Student: The binder covers a patch of strands, loops and a little helix on CheW from Cyanophyceae. I'd like to understand what suits that surface.

Target: MLILLFYAGKDLYAIEGTHIVEVIPRVSLRKVQHVPEYMAGLFNYRGIILPVIDLCHLIQGTPSRSYLSTRIIIVKHPRQNESLKYLGLMAERVTETLSVSNADIKDSSIRVEDAPYLSGTIVDEKRIIQCIELERLFSDERYACLLMVE

Starting minibinder: QFTIEEIEEEMKIYKKMINKLEELLREIIEEDDDDDDNKEFEILIKKFIREFDDDQQYLYKLFKKAQNQ

Predicted structure:
């Protein structure tokens, strides 16, 4: 499978490319009140309003810096027929792609407190890469409630 | 604003990513499998090559603009 690598602080993370719709430059977002600090805002992606999560803020507790390599990774829900279909993921230094097998992903070898969205690790040439489990990002009630307006 | 050095470094990063994806694409085409998963993988790789090439063109415009200042 193809994975896209990015940084949060000094740590390296991965997202499976199959779920990536597009990687776009950092764009202006509509700020939303009364949301967690890691919610960077809302974005109109080709007529679809989606929330943007600042992964650096979520994982490391500090906002993404405005580097030229800071990107928004548009991802789709891994499962069909979900109410929240898309997320934007803001990440620093989107710098590398890698082809790996599922056998290279080791389950839960690194514990990160309050990070259920981190599911596995890959060791690549002495680098430790933490895999993002997109389904857990989508299913987290902290995000889903923002789009369920009735 | 970004410096010329920052723009050049980013352009090198994107060129490296595109080159790796192009190499991977060639390997998949040479295997010539009719597997649907390989066709989806090929489509995904081509998509990223296109998107990163668009980023490279944008970065080149930034580079030219920075040179003229």
């Amino acid at each position: 499978m193809l994975i896209l690598l990015f940084y949060a602080g000094k740590d390296l993370y991965a997202i499976e490319g199959t779920h990536i719709v597009e990687v776009i430059p950092r764009v202006s977002l509509r700020k939303v009140q009364h949301v967690p600090e890691y919610m960077a805002g809302l974005f109109n992606y080709r007529g679809i309003i989606l929330p943007v999560i600042d992964l650096c803020h979520l994982i490391q507790g500090t906002p993404s810096r405005s580097y030229l390599s800071t990107r928004i990774i548009i991802v789709k829900h891994p499962r069909q027929n979900e109410s929240l279909k898309y997320l934007g993921l803001m990440a620093e230094r989107v710098t590398e792609t890698l082809s790996v097998s599922n056998a290279d992903i080791k389950d839960s070898s690194i514990r990160v407190e309050d990070a259920p969205y981190l599911s596995g690790t890959i060791v690549d040439e002495k680098r430790i890469i933490q895999c993002i489990e997109l389904e857990r990002l989508f299913s987290d009630e902290r995000y889903a409630c923002l789009l369920m307006v009735e | 604003q970004f410096t010329i050095e920052e723009i050049e470094e980013e352009m090198k990063i994107y060129k490296k990513m595109i080159n790796k994806l192009e190499e991977l694409l060639r390997e998949i085409i040479e295997e010539d499998d009719d597997d649907d998963d390989n066709k989806e993988f090929e489509i995904l790789i081509k998509k990223f090559i296109r998107e990163f090439d668009d980023d490279q063109q944008y970065l080149y415009k930034l580079f030219k603009k920075a040179q003229n200042q």

Tutor: The binder lays two helices across the patch. Every structure and binding effect we discuss is computed, not measured. Each design substitutes binder residues in the running best and is compared with it.

Student: What happens with Phe52→Ala, in helix 2?

Tutor: It is predicted to weaken binding, so Phe52 stays. The ring lightly brushes target Leu4 and Thr97, and may fill space that alanine cannot. The variant has no reliable modelled placement, which leaves that explanation tentative.

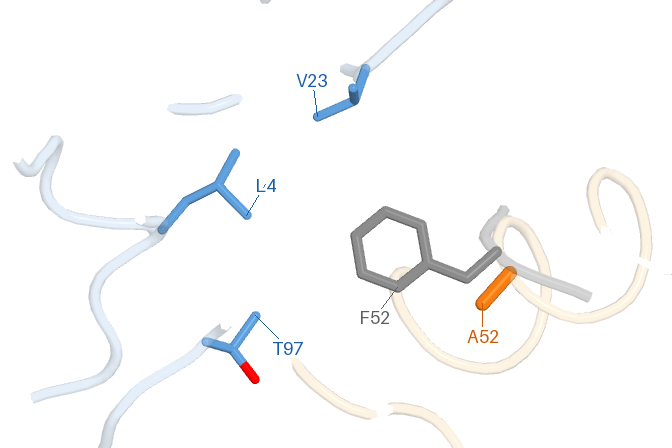
Phe52→Ala overlaid on the earlier pose, with the old side chain gray, the new one orange and target Leu4, Val23 and Thr97 blue. Dashes in these pictures mark polar contacts in a single prediction; the discussion ignores those that don't recur across predictions.

Student: And Glu51→Ile, next door?

Tutor: Computed binding goes up, making this the running best. Glutamate lies against target Glu22, whereas isoleucine meets target Val23, probably trading charge repulsion for a hydrophobic contact. Binder Tyr14 and Lys47 also gain hydrogen bonds to the target backbone.

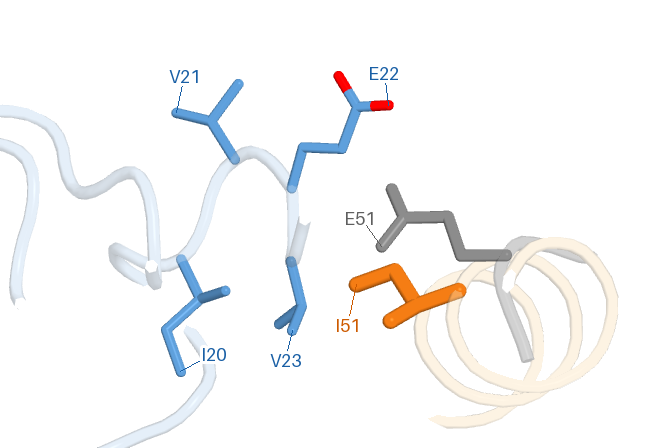
Glu51→Ile beside target Ile20, Val21, Glu22 and Val23.

Student: What about Asp54→Arg, a turn further along?

Tutor: The modelled interface improves, and Arg54 is carried forward. Aspartate puts a negative charge near target Glu22. Arginine reverses that charge and forms a salt bridge with it, turning a likely repulsion into attraction.

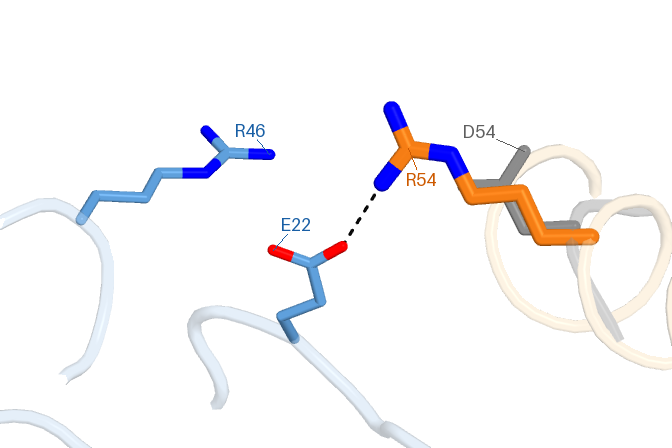
Asp54→Arg with target Glu22 and Arg46.

Student: How does Met17→Thr/Leu44→Thr/Ile45→Thr fare?

Tutor: The combination is predicted to be beneficial, and all three join the running best. In helix 1, position 17 exchanges contacts with target Glu96 and Thr97 for a hydrogen bond to the backbone of target Thr95. In helix 2, position 44 keeps target Leu2 and Gly17 but loses Thr18, which binder Glu40 picks up. Position 45 only grazes target Leu2 either way. Small, polar threonine may suit these spots, but no single substitution can take the credit.

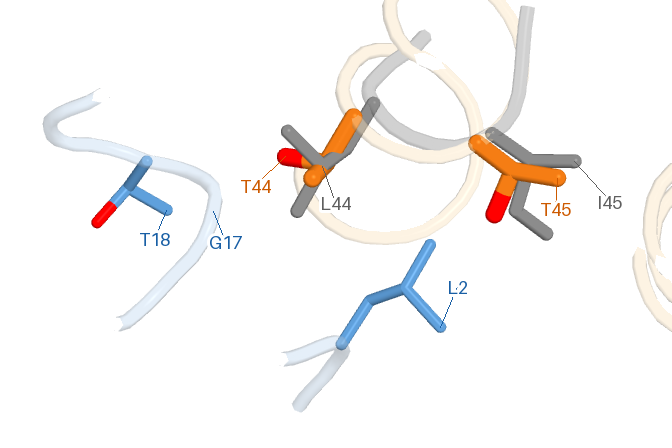
Leu44→Thr/Ile45→Thr near target Leu2, Gly17 and Thr18.

Student: And Phe2→Arg/Ile7→Val/Arg54→Gln?

Tutor: Computed binding goes down sharply, and none is kept. Phe2, in the binder's opening loop, rests on target Tyr67 and Leu68, while arginine hardly reaches Tyr67. Valine preserves helix 1's contact with target Leu68, but glutamine loses the salt bridge to target Glu22. Losing the ring and losing the bridge could both contribute.

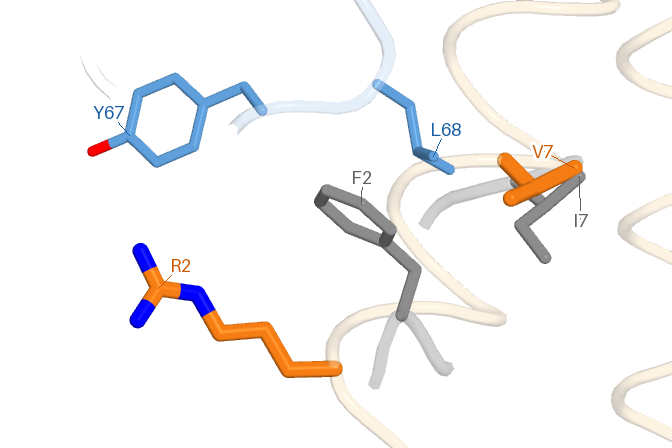
Phe2→Arg/Ile7→Val by target Tyr67 and Leu68, with the old binder overlaid on the new pose.

Student: What does Arg54→Ile do alone?

Tutor: It is predicted to be deleterious, so Arg54 remains. Isoleucine makes no lasting target contact. This suggests that the bridge to target Glu22 outweighs any repulsion between Arg54 and nearby target Arg46.

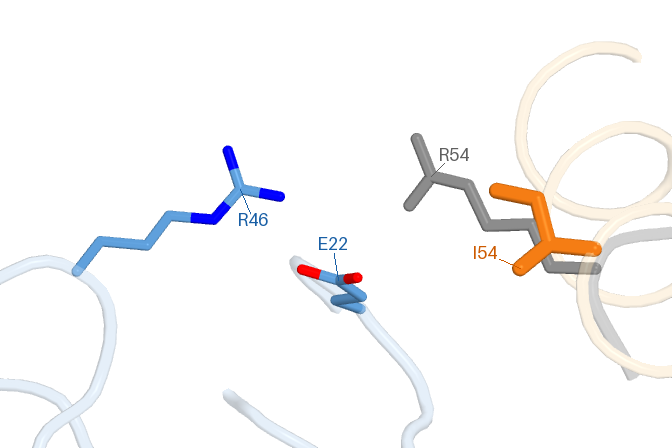
Arg54→Ile with target Glu22 and Arg46.

Student: Over in helix 1, what about Tyr14→Thr?

Tutor: Computed binding is about level, and the running best stands. Tyrosine touches target Ser69 and Thr95 and hydrogen-bonds to the backbone of target Val94; threonine keeps none of this. A new hydrogen bond from binder Lys20 to the backbone of target Thr97 may compensate.

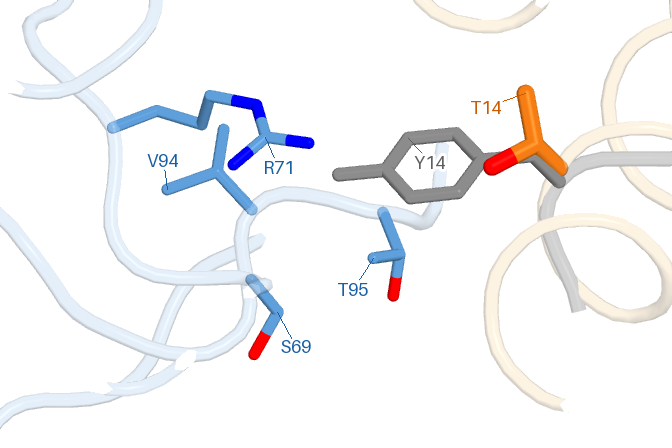
Tyr14→Thr near target Ser69, Arg71, Val94 and Thr95.

Student: And Glu10→Arg, a turn earlier?

Tutor: The modelled interface deteriorates, so Glu10 stays. Both residues touch target Leu68 and hydrogen-bond to target Ser69, and arginine adds packing against Ser69 and target Thr95. However, binder Tyr14 trades its packing on Ser69 for a hydrogen bond, and binder Leu59 leaves Leu68. The long side chain may disturb its neighbours, though the contacts give no clear cause.

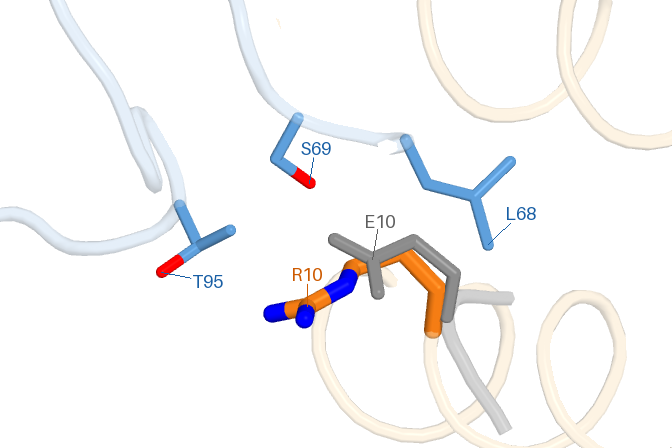
Glu10→Arg beside target Leu68, Ser69 and Thr95.

Student: What comes of Tyr14→Gln?

Tutor: It is predicted to be neutral and is not adopted. Glutamine gives up tyrosine's contacts and merely skims target Arg71, while binder Lys20 again finds the backbone of target Thr97. Both replacements suggest the ring is dispensable.

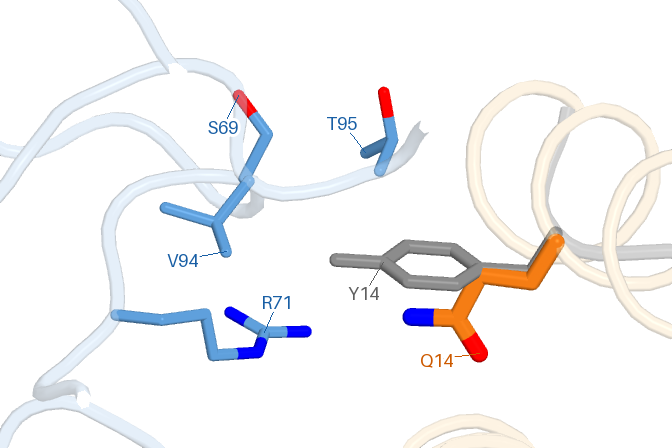
Tyr14→Gln near target Ser69, Arg71, Val94 and Thr95.

Student: How about Leu21→His, further along helix 1?

Tutor: That is predicted to weaken binding greatly, and Leu21 is retained. Leucine sits against target Leu2 and Thr97. Histidine keeps Thr97 and hydrogen-bonds to it, but loses Leu2. A polar ring seems a poor replacement for that hydrophobic fit, even though binder Leu24 now reaches Leu2.

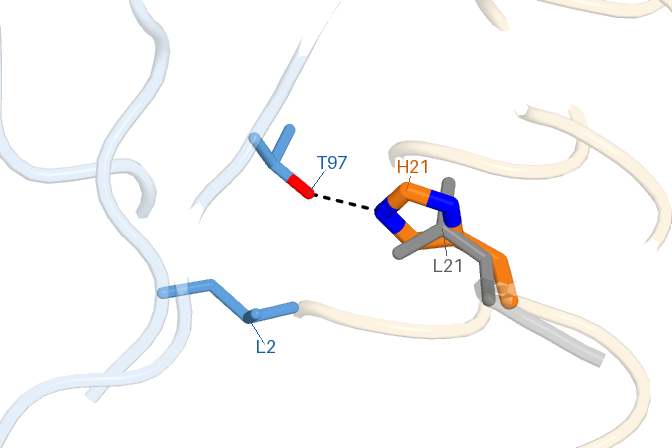
Leu21→His with target Leu2 and Thr97.

Student: And Glu10→His?

Tutor: The modelled interface holds about steady, leaving Glu10 in place. Histidine lies against target Leu68 and Ser69 without glutamate's hydrogen bond. Binder Tyr14 and Leu59 lose the same packing as with Arg10, so those losses alone cannot explain arginine's result; its charge or length may matter.

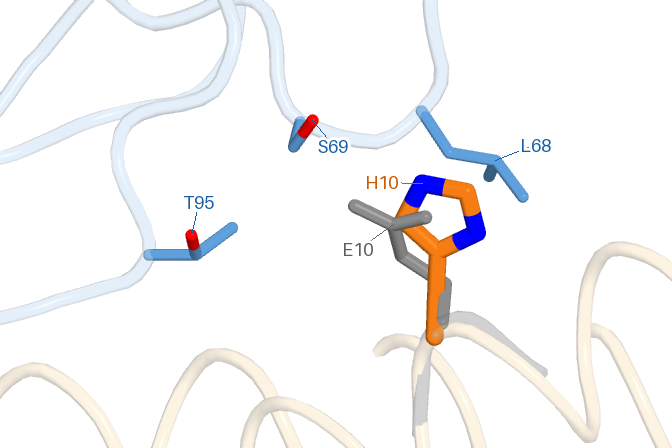
Glu10→His beside target Leu68, Ser69 and Thr95.

Student: In helix 2, what does Asp55→Ile do?

Tutor: Computed binding is essentially unchanged, so Asp55 stays. Its salt bridge to target Arg71 gives way to packing against target Val23 and Arg71. The nonpolar contact plausibly makes up for the lost charge pair.

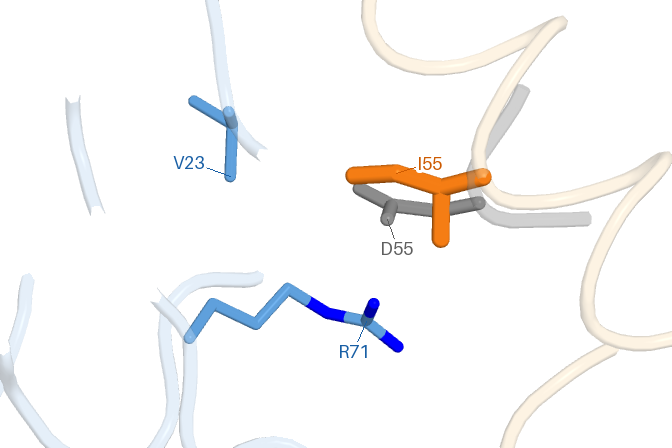
Asp55→Ile with target Val23 and Arg71.

Student: What about Glu6→Lys, early in helix 1?

Tutor: This one is predicted to be deleterious and is dropped. Either residue only brushes target Leu68. Binder Glu10 and Tyr14 lose contacts with target Ser69, but that also happens in neutral designs, so the contacts don't explain the result.

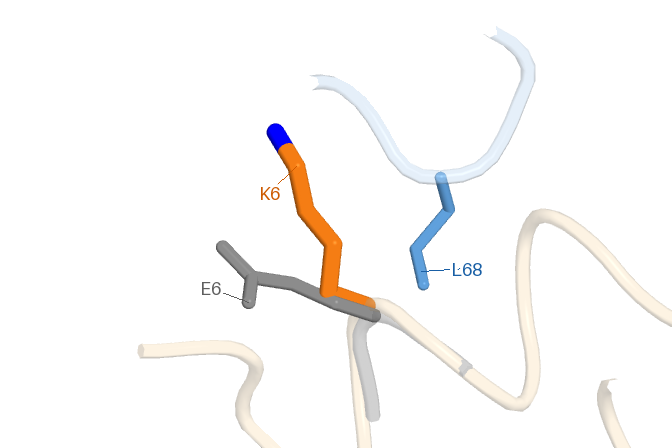
Glu6→Lys near target Leu68.

Student: And Phe41→Leu, in helix 2?

Tutor: It is predicted to be neutral, and Phe41 remains. The ring covers target Met1 and Leu2, while the smaller leucine reaches only Met1. Apparently this position need not touch Leu2, perhaps because other binder residues do.

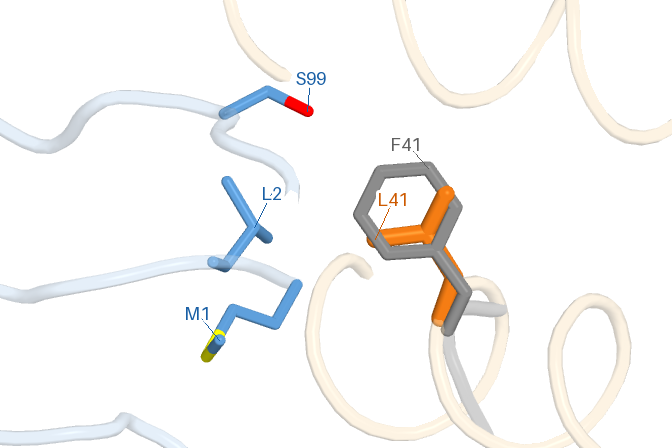
Phe41→Leu by target Met1, Leu2 and Ser99.

Student: How does Asp55→Gln fare?

Tutor: Computed binding stays about the same, and the running best is unchanged. In place of the salt bridge, glutamine touches target Val23 and Arg71, hydrogen-bonding to the former's backbone and to the latter. Some packing is lost elsewhere, possibly offsetting those gains.

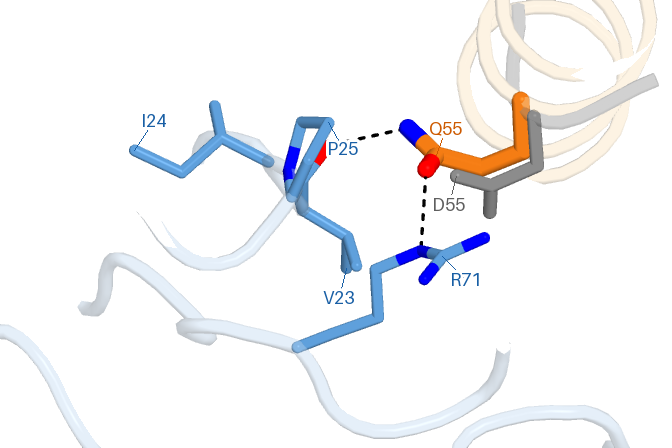
Asp55→Gln with target Val23, Ile24, Pro25 and Arg71.

Student: What about Phe2→Trp/Asp53→Thr/Gln56→Leu?

Tutor: Together they are predicted to be neutral, and none is carried forward. Tryptophan keeps target Tyr67 and Leu68 and adds Ser66, so that loop appears to accept a larger ring. Positions 53 and 56, in helix 2, make no stable target contact before or after.

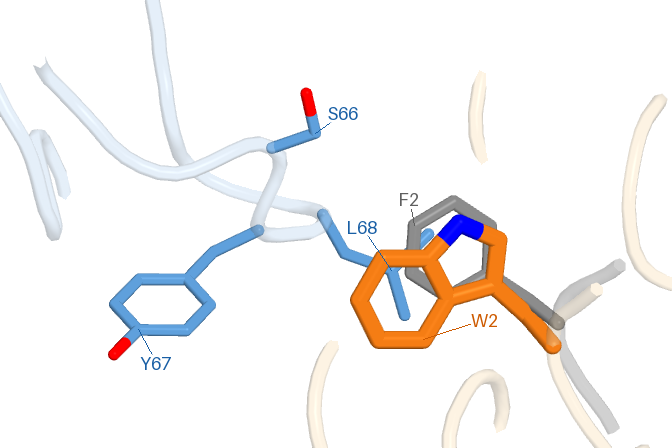
Phe2→Trp beside target Ser66, Tyr67 and Leu68.

Student: And Leu21→Phe?

Tutor: The modelled interface deteriorates severely, so leucine stays. The variant cannot be placed with confidence, and its contacts are unknown. Since phenylalanine is hydrophobic yet fares poorly like histidine, I infer that shape matters beside target Leu2 and Thr97.

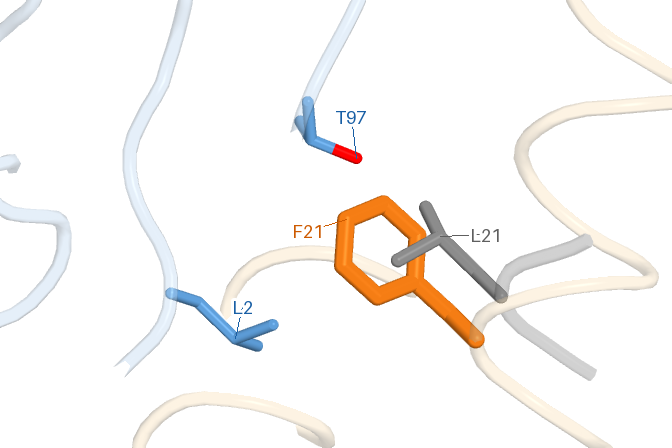
Leu21→Phe with target Leu2 and Thr97.

Student: What happens with Phe41→Met?

Tutor: Computed binding hardly moves, and Phe41 is kept. Flexible, nonpolar methionine reaches target Met1 and Leu2 just as the ring does, suggesting that aromaticity is unnecessary here.

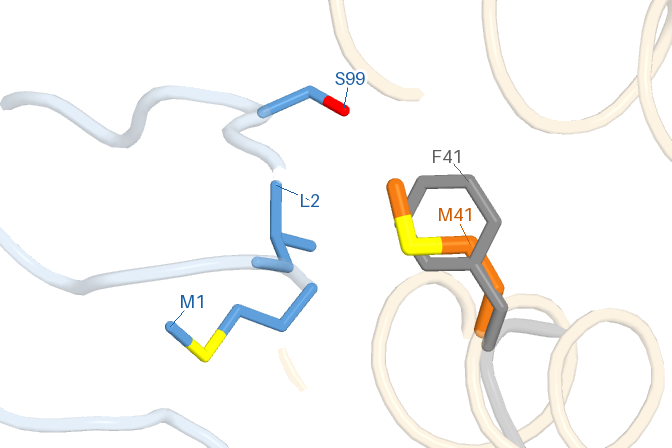
Phe41→Met by target Met1, Leu2 and Ser99.

Student: Which design is best overall?

Tutor: The one carrying Met17→Thr/Leu44→Thr/Ile45→Thr/Glu51→Ile/Asp54→Arg. Its predicted binding is far better than the starting design's, and its interface is modelled with confidence.

Final design: QFTIEEIEEEMKIYKKTINKLEELLREIIEEDDDDDDNKEFEITTKKFIRIFDRDQQYLYKLFKKAQNQ

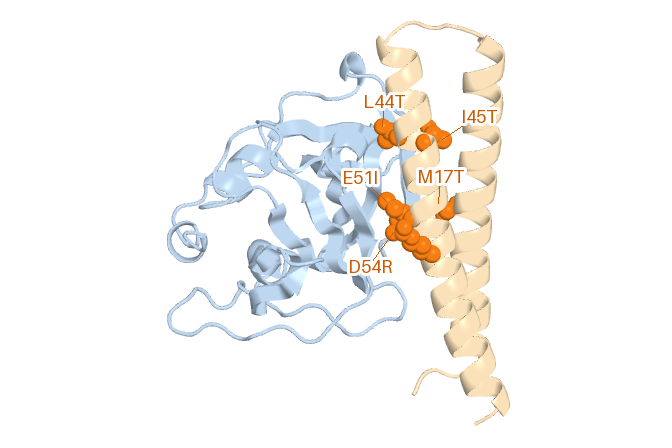
The final complex, with the target pale blue, the binder pale orange and side chains that differ from the start as orange spheres.

Student: So what does this target want from a binder?

Tutor: The predictions favor a hydrophobic centre, with binder Leu21, Phe48 and Phe52 over target Leu2, Leu4 and Thr97, although Phe48's role rests on contacts alone. Near target Glu22 and Val23, they favor nonpolar Ile51 and positive Arg54 over acidic residues. Threonines at binder positions 17, 44 and 45 are favored as a set, and an aromatic residue at position 2 appears to suit target Tyr67 and Leu68.

There is more freedom elsewhere on the binder: position 14 tolerates smaller polar residues, 41 accepts other hydrophobic ones, and 55 can use a salt bridge, hydrogen bonds or packing. The predictions argue against rings at 21, alanine at 52, giving up the salt bridge at 54, and lysine at 6 or arginine at 10.